Side-chain swaps in a minibinder against a thioesterase family protein

The target was a thioesterase family protein from the Terrabacteria group.

Target sequence: MDYNLKLGMKYISKKIVKEEDTAAKFGSGDIYVFSTPSMVGLMENAAMNAVQSELGEKYSTVGIHLDVKHLAATPMDMEVRAEAMLKEIDGKKLVFWIEVFDEKKKIGEGYHSRFIIDKEKFMNKINMK

Starting binder sequence: MKLRIVAYVDFDGGDELPAIYDIEADEPLSDAEIEEFIELIRQHPLSEFEEYGVTEEDVEIKEVEYV

Co-folded model of the target and the binder:
Amino acid sequence: MDYNLKLGMKYISKKIVKEEDTAAKFGSGDIYVFSTPSMVGLMENAAMNAVQSELGEKYSTVGIHLDVKHLAATPMDMEVRAEAMLKEIDGKKLVFWIEVFDEKKKIGEGYHSRFIIDKEKFMNKINMK
Amino acid sequence: MKLRIVAYVDFDGGDELPAIYDIEADEPLSDAEIEEFIELIRQHPLSEFEEYGVTEEDVEIKEVEYV
């Protein structure tokens, strides 16, 4: 076993909401609030990074399930953060609890599952075609 | 209201990994927001596997519906 993951490993991903992160980017009028897809991307980033340093260069993770709620709107130019914590390890399946906050309130939450892959074995399968 | 998007990444060799997105928000996502999700889903495997030859053609969206 080339890695040692432990429950409670965590990471916080942060960003400032920019125009490209809002619903207005996609022609939804002048609604400049943090989009649900952008929040999901931040959540996945936090979960991936919570374990990646322990996995090293030999392993990575891929997302297989995300079950989340977007609870509140956040205006442009405000900071948002996703806080991911490893809650369950079931073989190569990892389950994270993730909470998302803006500067004033909790704006999202949910569970995200990722699967550990061996990069070399994974690439050998892809290249066999 | 919960939106479900089901995608599969087809890794040449017959292996597939499902990615299931279950999203709940106070209001239904607009068509534009759903398109953004689909774009993100297609690009997410690319960013993790681009150097290994996985392309957006390897990502198939199987389901987009409210449940």

Every structure and outcome here reflects a computed view of the interface, and none was measured in a laboratory.

1. The first variant combined D12W, I20H, E36V and H44W. The binder's loop residue D12 had grazed the target's K125 and I126, and strand residue I20 had paired through its backbone with I64 and L66. In the binder's helix, E36 had touched the target's F26, S35 and P37, and H44 its E44. The prediction was that these swaps greatly weakened binding. No reliable arrangement of the complex emerged, so the loss could not be traced to any one swap.

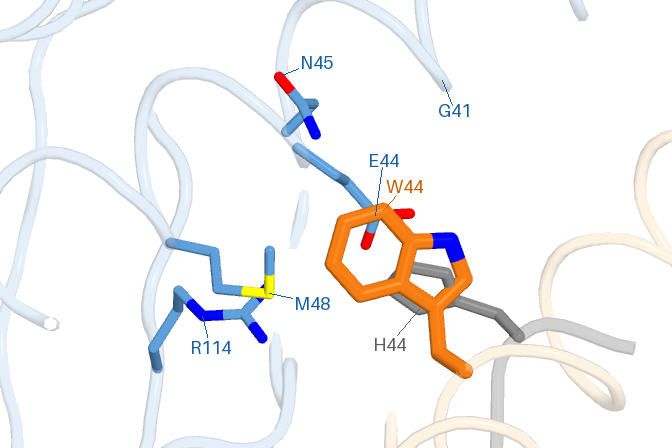
H44W near the target's G41, E44 and R114, with the old side chain gray, the new one orange and target residues blue. In every panel, a dashed line is a polar contact in that particular model; the text goes by what most predictions agree on, which may be fewer bonds.

2. D22N removed a charge from the binder's second strand. D22 had made backbone hydrogen bonds with the target's L66 and V68, bonded to H65 and lain against the like-charged D67. With D22N in place, predicted binding fell. N22 kept these contacts without the apparent repulsion, so the contacts did not explain the decline.

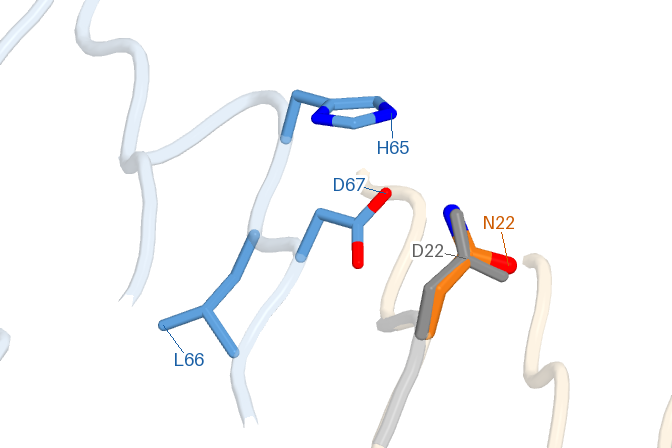
D22N beside the target's H65, L66 and D67.

3. Y21W and E36N were made together. On the binder, Y21 had rested against the target's V40, while E36 had met F26 and P37 and hydrogen-bonded to S35. Modelling indicated a much weaker interface. W21 added contact with the target's L66, but N36 retained only F26. The shorter asparagine may have covered this patch poorly, although the pair left the cause uncertain.

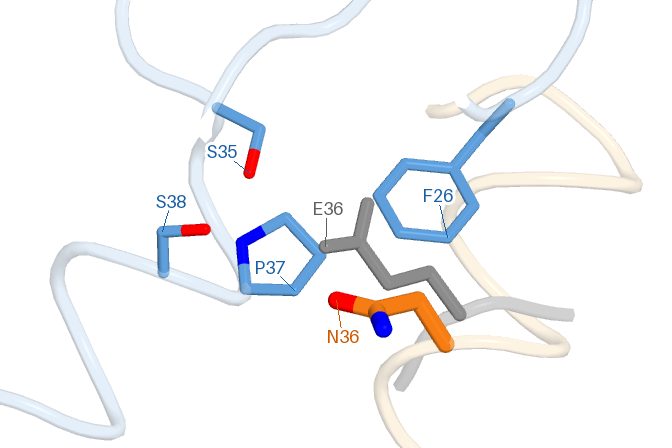
E36N near the target's F26, S35 and P37.

4. G13N and Y52F altered two binder loops. G13 had lacked a steady partner, and Y52 had touched the target's M123. With both swaps, binding would probably be improved, and this variant became the current lead. N13 hydrogen-bonded to the backbone of the target's K125 and met I126, while F52 settled among I117, K119, F122, M123 and I126. Losing the hydroxyl plausibly let the ring enter this largely nonpolar patch, but either swap could have supplied the gain.

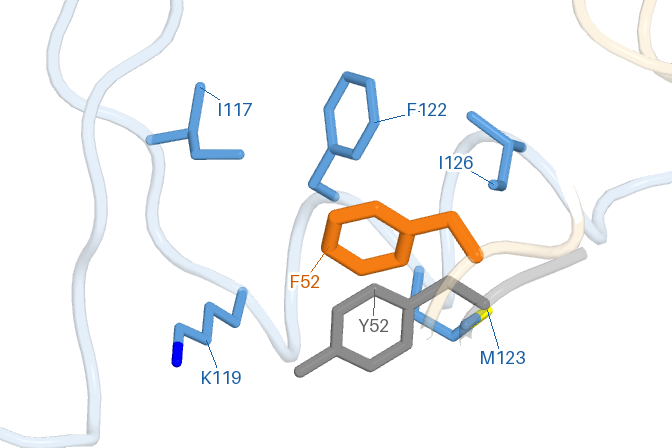
Y52F among the target's I117, K119, F122, M123 and I126.

5. The next variant added F11Y, L17I, P18A and D26Q to the current lead. The binder's F11 had lain against the target's F122 and I126, and L17 against F122. P18 had only brushed G63 and I64, and D26 had brushed H70 and L71. Overall, the swaps pushed predicted binding downward. The first three positions kept their partners, and Q26 gained a hydrogen bond to the target's L71 backbone. A hydroxyl at position 11 may have suited its nonpolar surroundings poorly, but no variant isolated it.

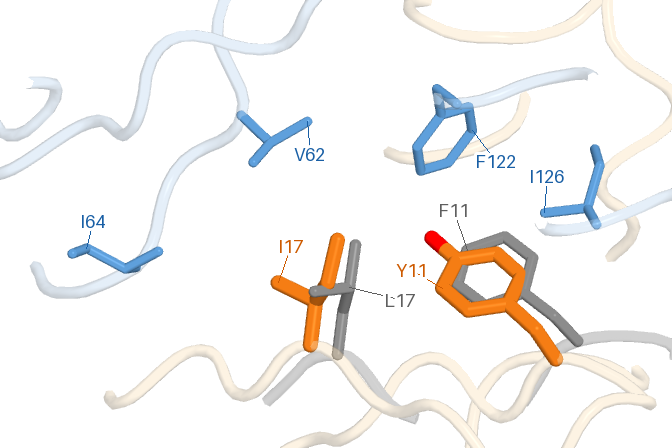
F11Y and L17I near the target's V62, I64, F122 and I126.

6. N13D, E24K, E51D and F52M came together. The binder's N13 had bonded to the target's K125 backbone, E24 had paired with V68 and H70, E51 had formed a salt bridge with K119, and F52 had occupied the patch around F122. The expectation was that this set weakened binding. K24 preserved the backbone pairing, but D13 lost its hydrogen bond, the shorter D51 lost the salt bridge, and M52 no longer reached the target's I117 or I126. Thinner contact with this target helix was a plausible cause.

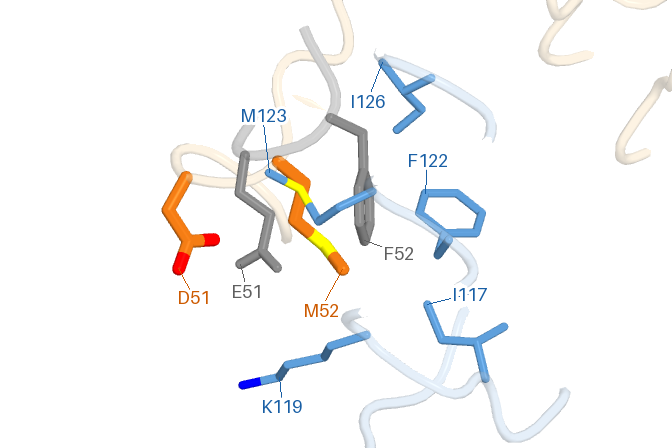
F52M and E51D near the target's I117, K119, F122, M123 and I126.

7. This variant carried A19N, L40V, H44D and E51Q. On the binder, A19 had skimmed the target's G63 and I64, L40 had met P37, H44 had met E44, and E51 had bridged to K119. With these swaps in place, predicted binding stayed about level. N19 gained a hydrogen bond to the target's H65 backbone, but the binder's V40 drew back from P37, D44 sat near the like-charged E44, and Q51 lacked the salt bridge. Gains and losses may have cancelled.

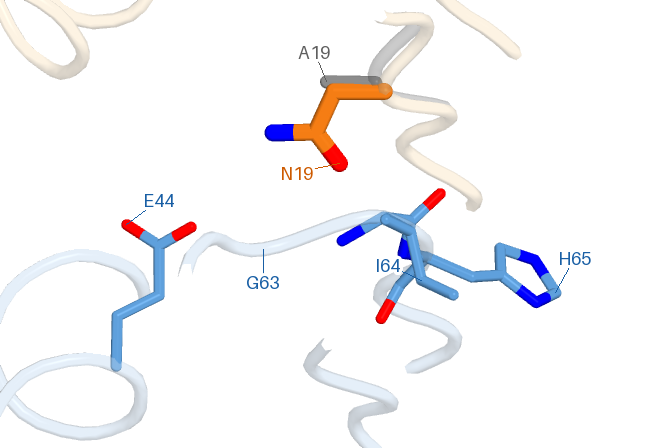
A19N beside the target's G63, I64 and H65.

8. F37L changed a binder helix residue that had contacted the target's T36, P37 and V40. Modelling showed an interface of about the same strength, and the current lead was kept. L37 still met the target's P37 and V40, while the binder's Y21 gained contact with L66 and I23 with V40. A smaller hydrophobic side chain apparently sufficed.

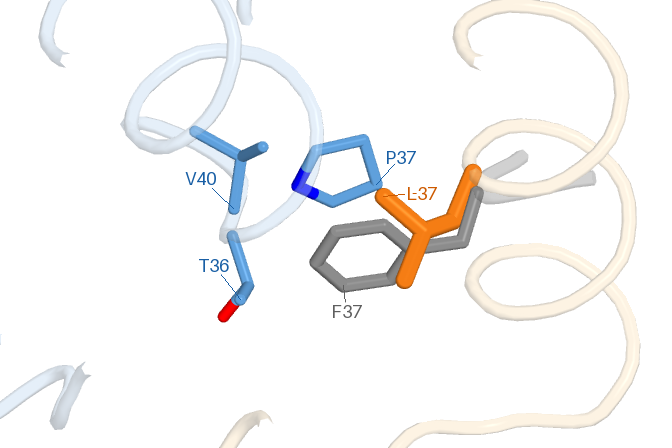
F37L facing the target's T36, P37 and V40.

9. A19V and A25V were combined with F37L and H44D. The binder's A19 had lightly touched the target's G63 and I64, and A25 its H70. F37 had covered T36, P37 and V40, and H44 had leaned on E44. Given all four swaps, binding would probably be stronger, and they were carried forward. V19 rested against the target's I64, V25 remained peripheral, and L37 kept P37 and V40. Although still near the target's E44, D44 now formed a salt bridge with R114 and a hydrogen bond to the G63 backbone. These bonds may have helped, but H44D had not formed them in variant 7, so its value seemed to depend on context.

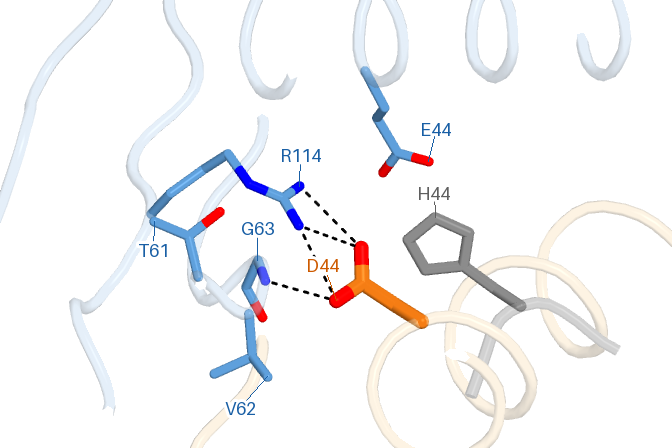
H44D among the target's E44, V62, G63 and R114.

10. I23Q, E33Y, E36N and E48W were applied to the new lead. The binder's I23 had lain against the target's L66 and V68, E33 and E36 against F26 and P37, and E48 had hydrogen-bonded to S60. Together, the swaps drove predicted binding sharply downward. Q23 lost the target's L66 and N36 again lost P37, although Y33 bonded to the T36 backbone and W48 reached V62, I117 and F122. Placing a polar amide in the nonpolar site at position 23 may have cost more than the new aromatic contacts returned.

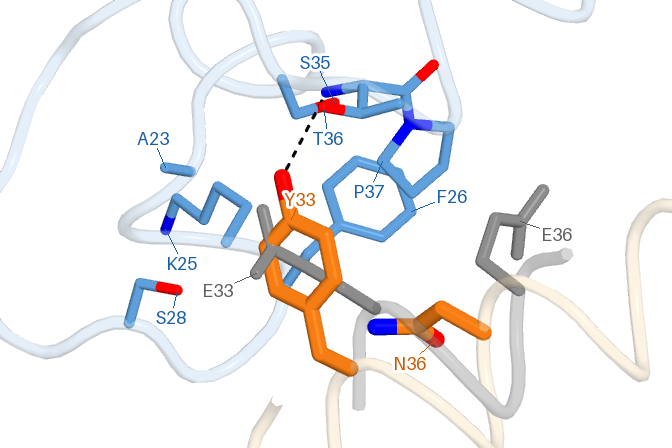
E33Y and E36N near the target's F26, S35, T36 and P37.

11. D12F, L17V, Y21I and P45L followed. The binder's D12 had formed a salt bridge with the target's K129, L17 had met V62 and I64, Y21 had touched L66 and hydrogen-bonded to E44, and P45 had grazed V62. The forecast was weaker binding. F12 lost the salt bridge, I21 lost the hydrogen bond, and L45 added little. V17 had no steady contact, suggesting that valine was too short there, though its share of the loss was unknown.

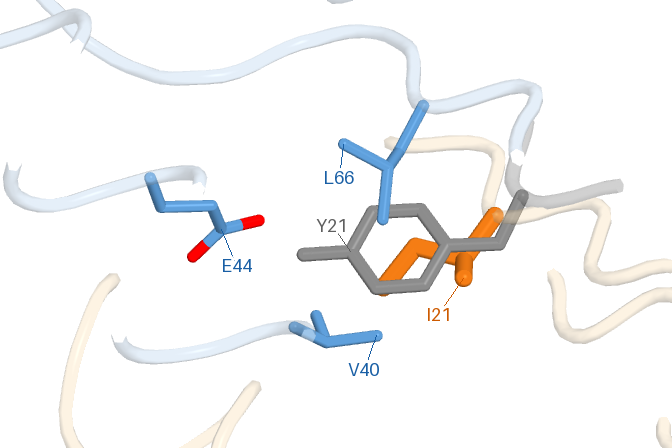
Y21I near the target's V40, E44 and L66.

12. This variant joined K2R, S30D, E36A and F52L. In the current lead, K2 had only approached the target's D67, S30 had bonded to the F26 backbone, E36 had met F26 and P37, and F52 had met M123. With the four in place, computed binding held roughly steady. R2 formed a salt bridge with the target's D67 and D30 lost its contact, while A36 kept P37 and L52 kept M123. Glutamate at position 36 and an aromatic ring at 52 thus seemed dispensable in this setting.

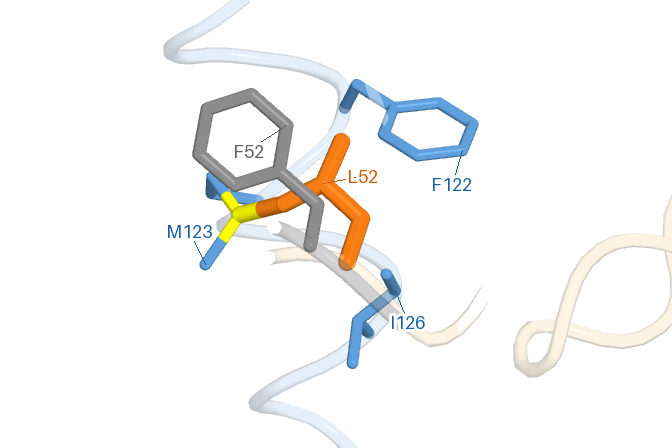
F52L beside the target's F122, M123 and I126.

13. N13R, I20L, I23K and L29H were introduced together. The binder's N13 had touched the target's K125, I20 had paired with I64 and L66, I23 had met L66 and V68, and L29 had met T36. Modelling pointed to a greatly weakened interface. The binder shifted, R13 moved to the target's M128, and H29 lost steady contact, although L20 kept the backbone pairing. Like the earlier glutamine, K23 exchanged the target's L66 for T36, again suggesting that this position favored a hydrophobic residue.

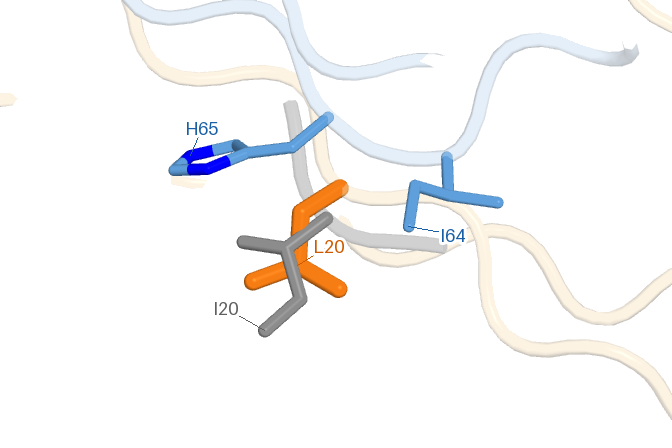
I20L beside the target's I64 and H65.

14. Y21W was now made alone, replacing the binder tyrosine that had touched the target's L66 and hydrogen-bonded to E44. With this swap, binding would probably be little affected. W21 lay against the target's V40, E44 and L66, perhaps making up for the hydrogen bond with a broader surface. This tolerance cast more suspicion on E36N in variant 3, although the background had since changed.

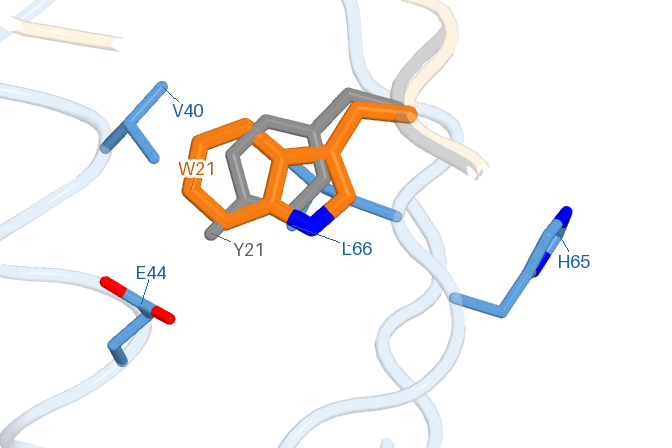
Y21W among the target's V40, E44 and L66.

15. D22R was paired with E48Q. The binder's D22 had made backbone bonds with the target's L66 and V68 while lying beside D67, and E48 had bonded to S60. On balance, the pair moved predicted binding neither up nor down. R22 kept the strand pairing and bonded to the target's H65 but formed no salt bridge with D67, while Q48 bonded to the T61 backbone. The like charges at position 22 had apparently been no great burden.

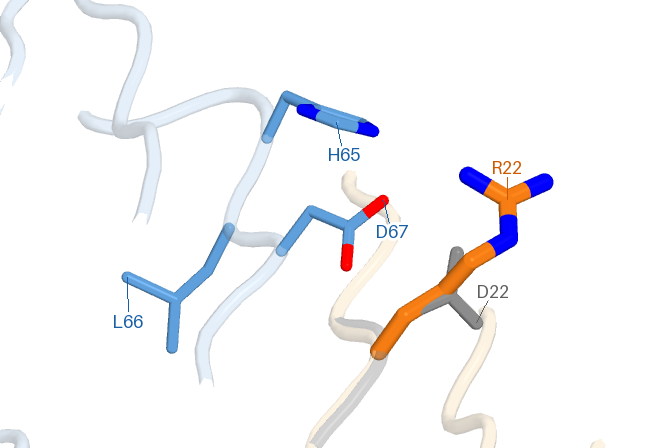
D22R beside the target's H65, L66 and D67.

16. D12Y and Y21M replaced the binder residues that had formed a salt bridge with the target's K129 and a hydrogen bond with its E44, respectively. The prediction was that binding remained much the same. Y12 merely brushed K129, and M21 retained contact with the target's L66. Neither polar interaction seemed essential, so their loss was unlikely to explain variant 11 by itself.

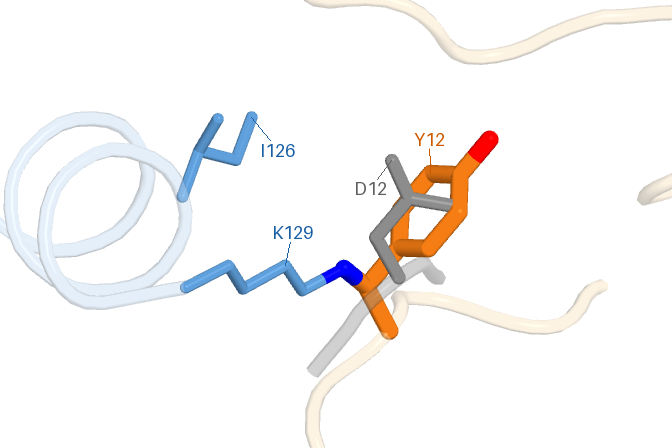
D12Y near the target's I126 and K129.

17. E48V changed the binder helix residue that had lain against the target's S60 and hydrogen-bonded to it. With E48V in place, predicted binding rose sharply, and the variant became the current lead. V48 touched both S60 and the target's I117. A compact nonpolar side chain probably suited this site better than a charged one. Removing the charge with glutamine had brought no gain, and bulky tryptophan had appeared in a much poorer variant, though both had come with other swaps.

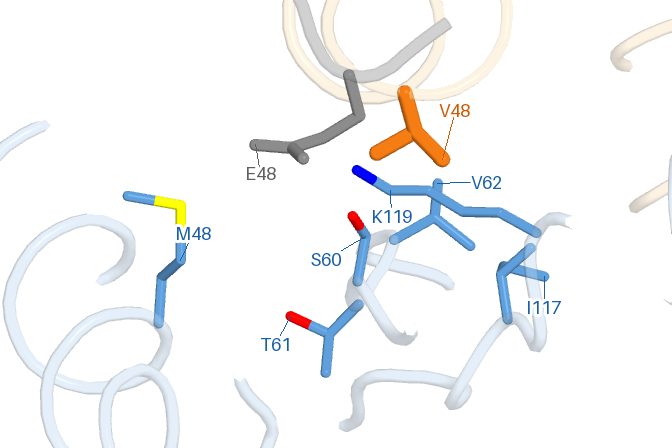
E48V among the target's S60, V62 and I117.

18. Y21R and D22E altered neighboring binder strand residues. Y21 had met the target's V40 and L66 and bonded to E44, while D22 had paired with L66 and V68. Modelling left the strength of the interface essentially intact. R21 formed a salt bridge with the target's E44, and E22 preserved the pairing. The binder's V19 lost contact with I64 and I23 with L66, which may have offset the new bridge.

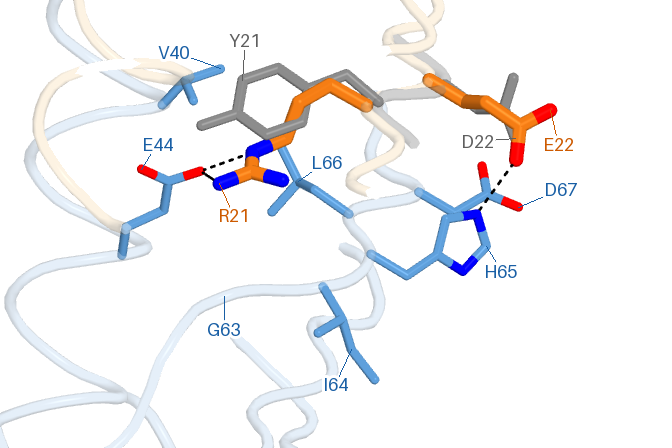
D22E and Y21R near the target's E44, H65, L66 and D67.

19. E36Q was combined with E65K. The binder's E36 had touched the target's F26 and P37, whereas E65 had no steady partner. With these swaps, binding would probably be nearly unchanged, and the current lead was retained. Q36 kept the target's P37, and K65 remained without a partner. Since alanine had also been tolerated at position 36, neither charge nor length readily explained the poor showing of variants containing asparagine there.

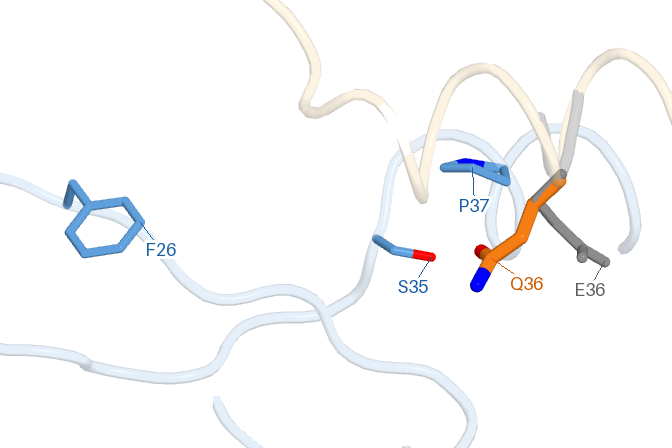
E36Q near the target's F26, S35 and P37.

The best design was variant 17, carrying G13N, A19V, A25V, F37L, H44D, E48V and Y52F. Its interface was confidently modelled, and it was predicted to bind far better than the starting binder.

Final binder sequence: MKLRIVAYVDFDNGDELPVIYDIEVDEPLSDAEIEELIELIRQDPLSVFEEFGVTEEDVEIKEVEYV

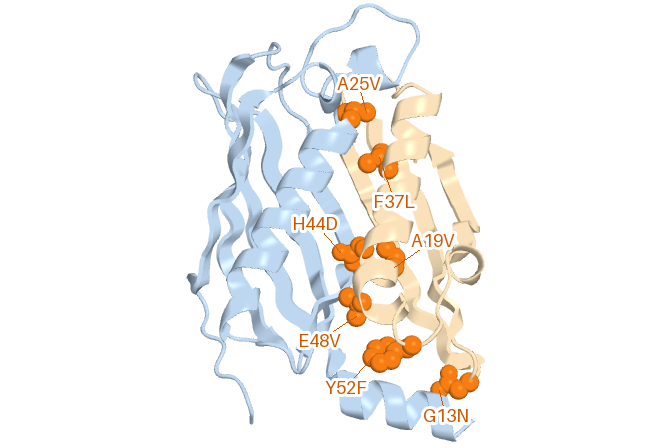
The final complex, with the target pale blue, the binder pale orange and side chains that differ from the start shown as orange spheres.

The predictions favored a binder strand whose residues 20, 22 and 24 paired through the backbone with the target's I64, L66, V68 and H70. Hydrophobic side chains supported it: L17 and V19 against the target's I64, and I23 against L66 and V68. In the binder's helix, L37 and L40 covered the target's P37 and V40, while D44 bonded to R114 and G63. The clearest preference was for a small nonpolar residue at binder position 48, beside the target's S60 and I117. Nearby, F11, F49 and F52 gathered around the target's F122, with N13 against I126, although leucine also appeared acceptable at 52. Binder position 21 tolerated several large side chains that reached L66.

The predictions argued against asparagine at binder position 22, even though glutamate and arginine were tolerated there. Polar residues at 23, asparagine or valine at 36, and replacements for I20 or L17 also looked best avoided, with the caution that each had appeared only alongside other swaps. Added salt bridges and hydrogen bonds did not reliably raise predicted binding, whereas the largest gain came from a well-placed valine.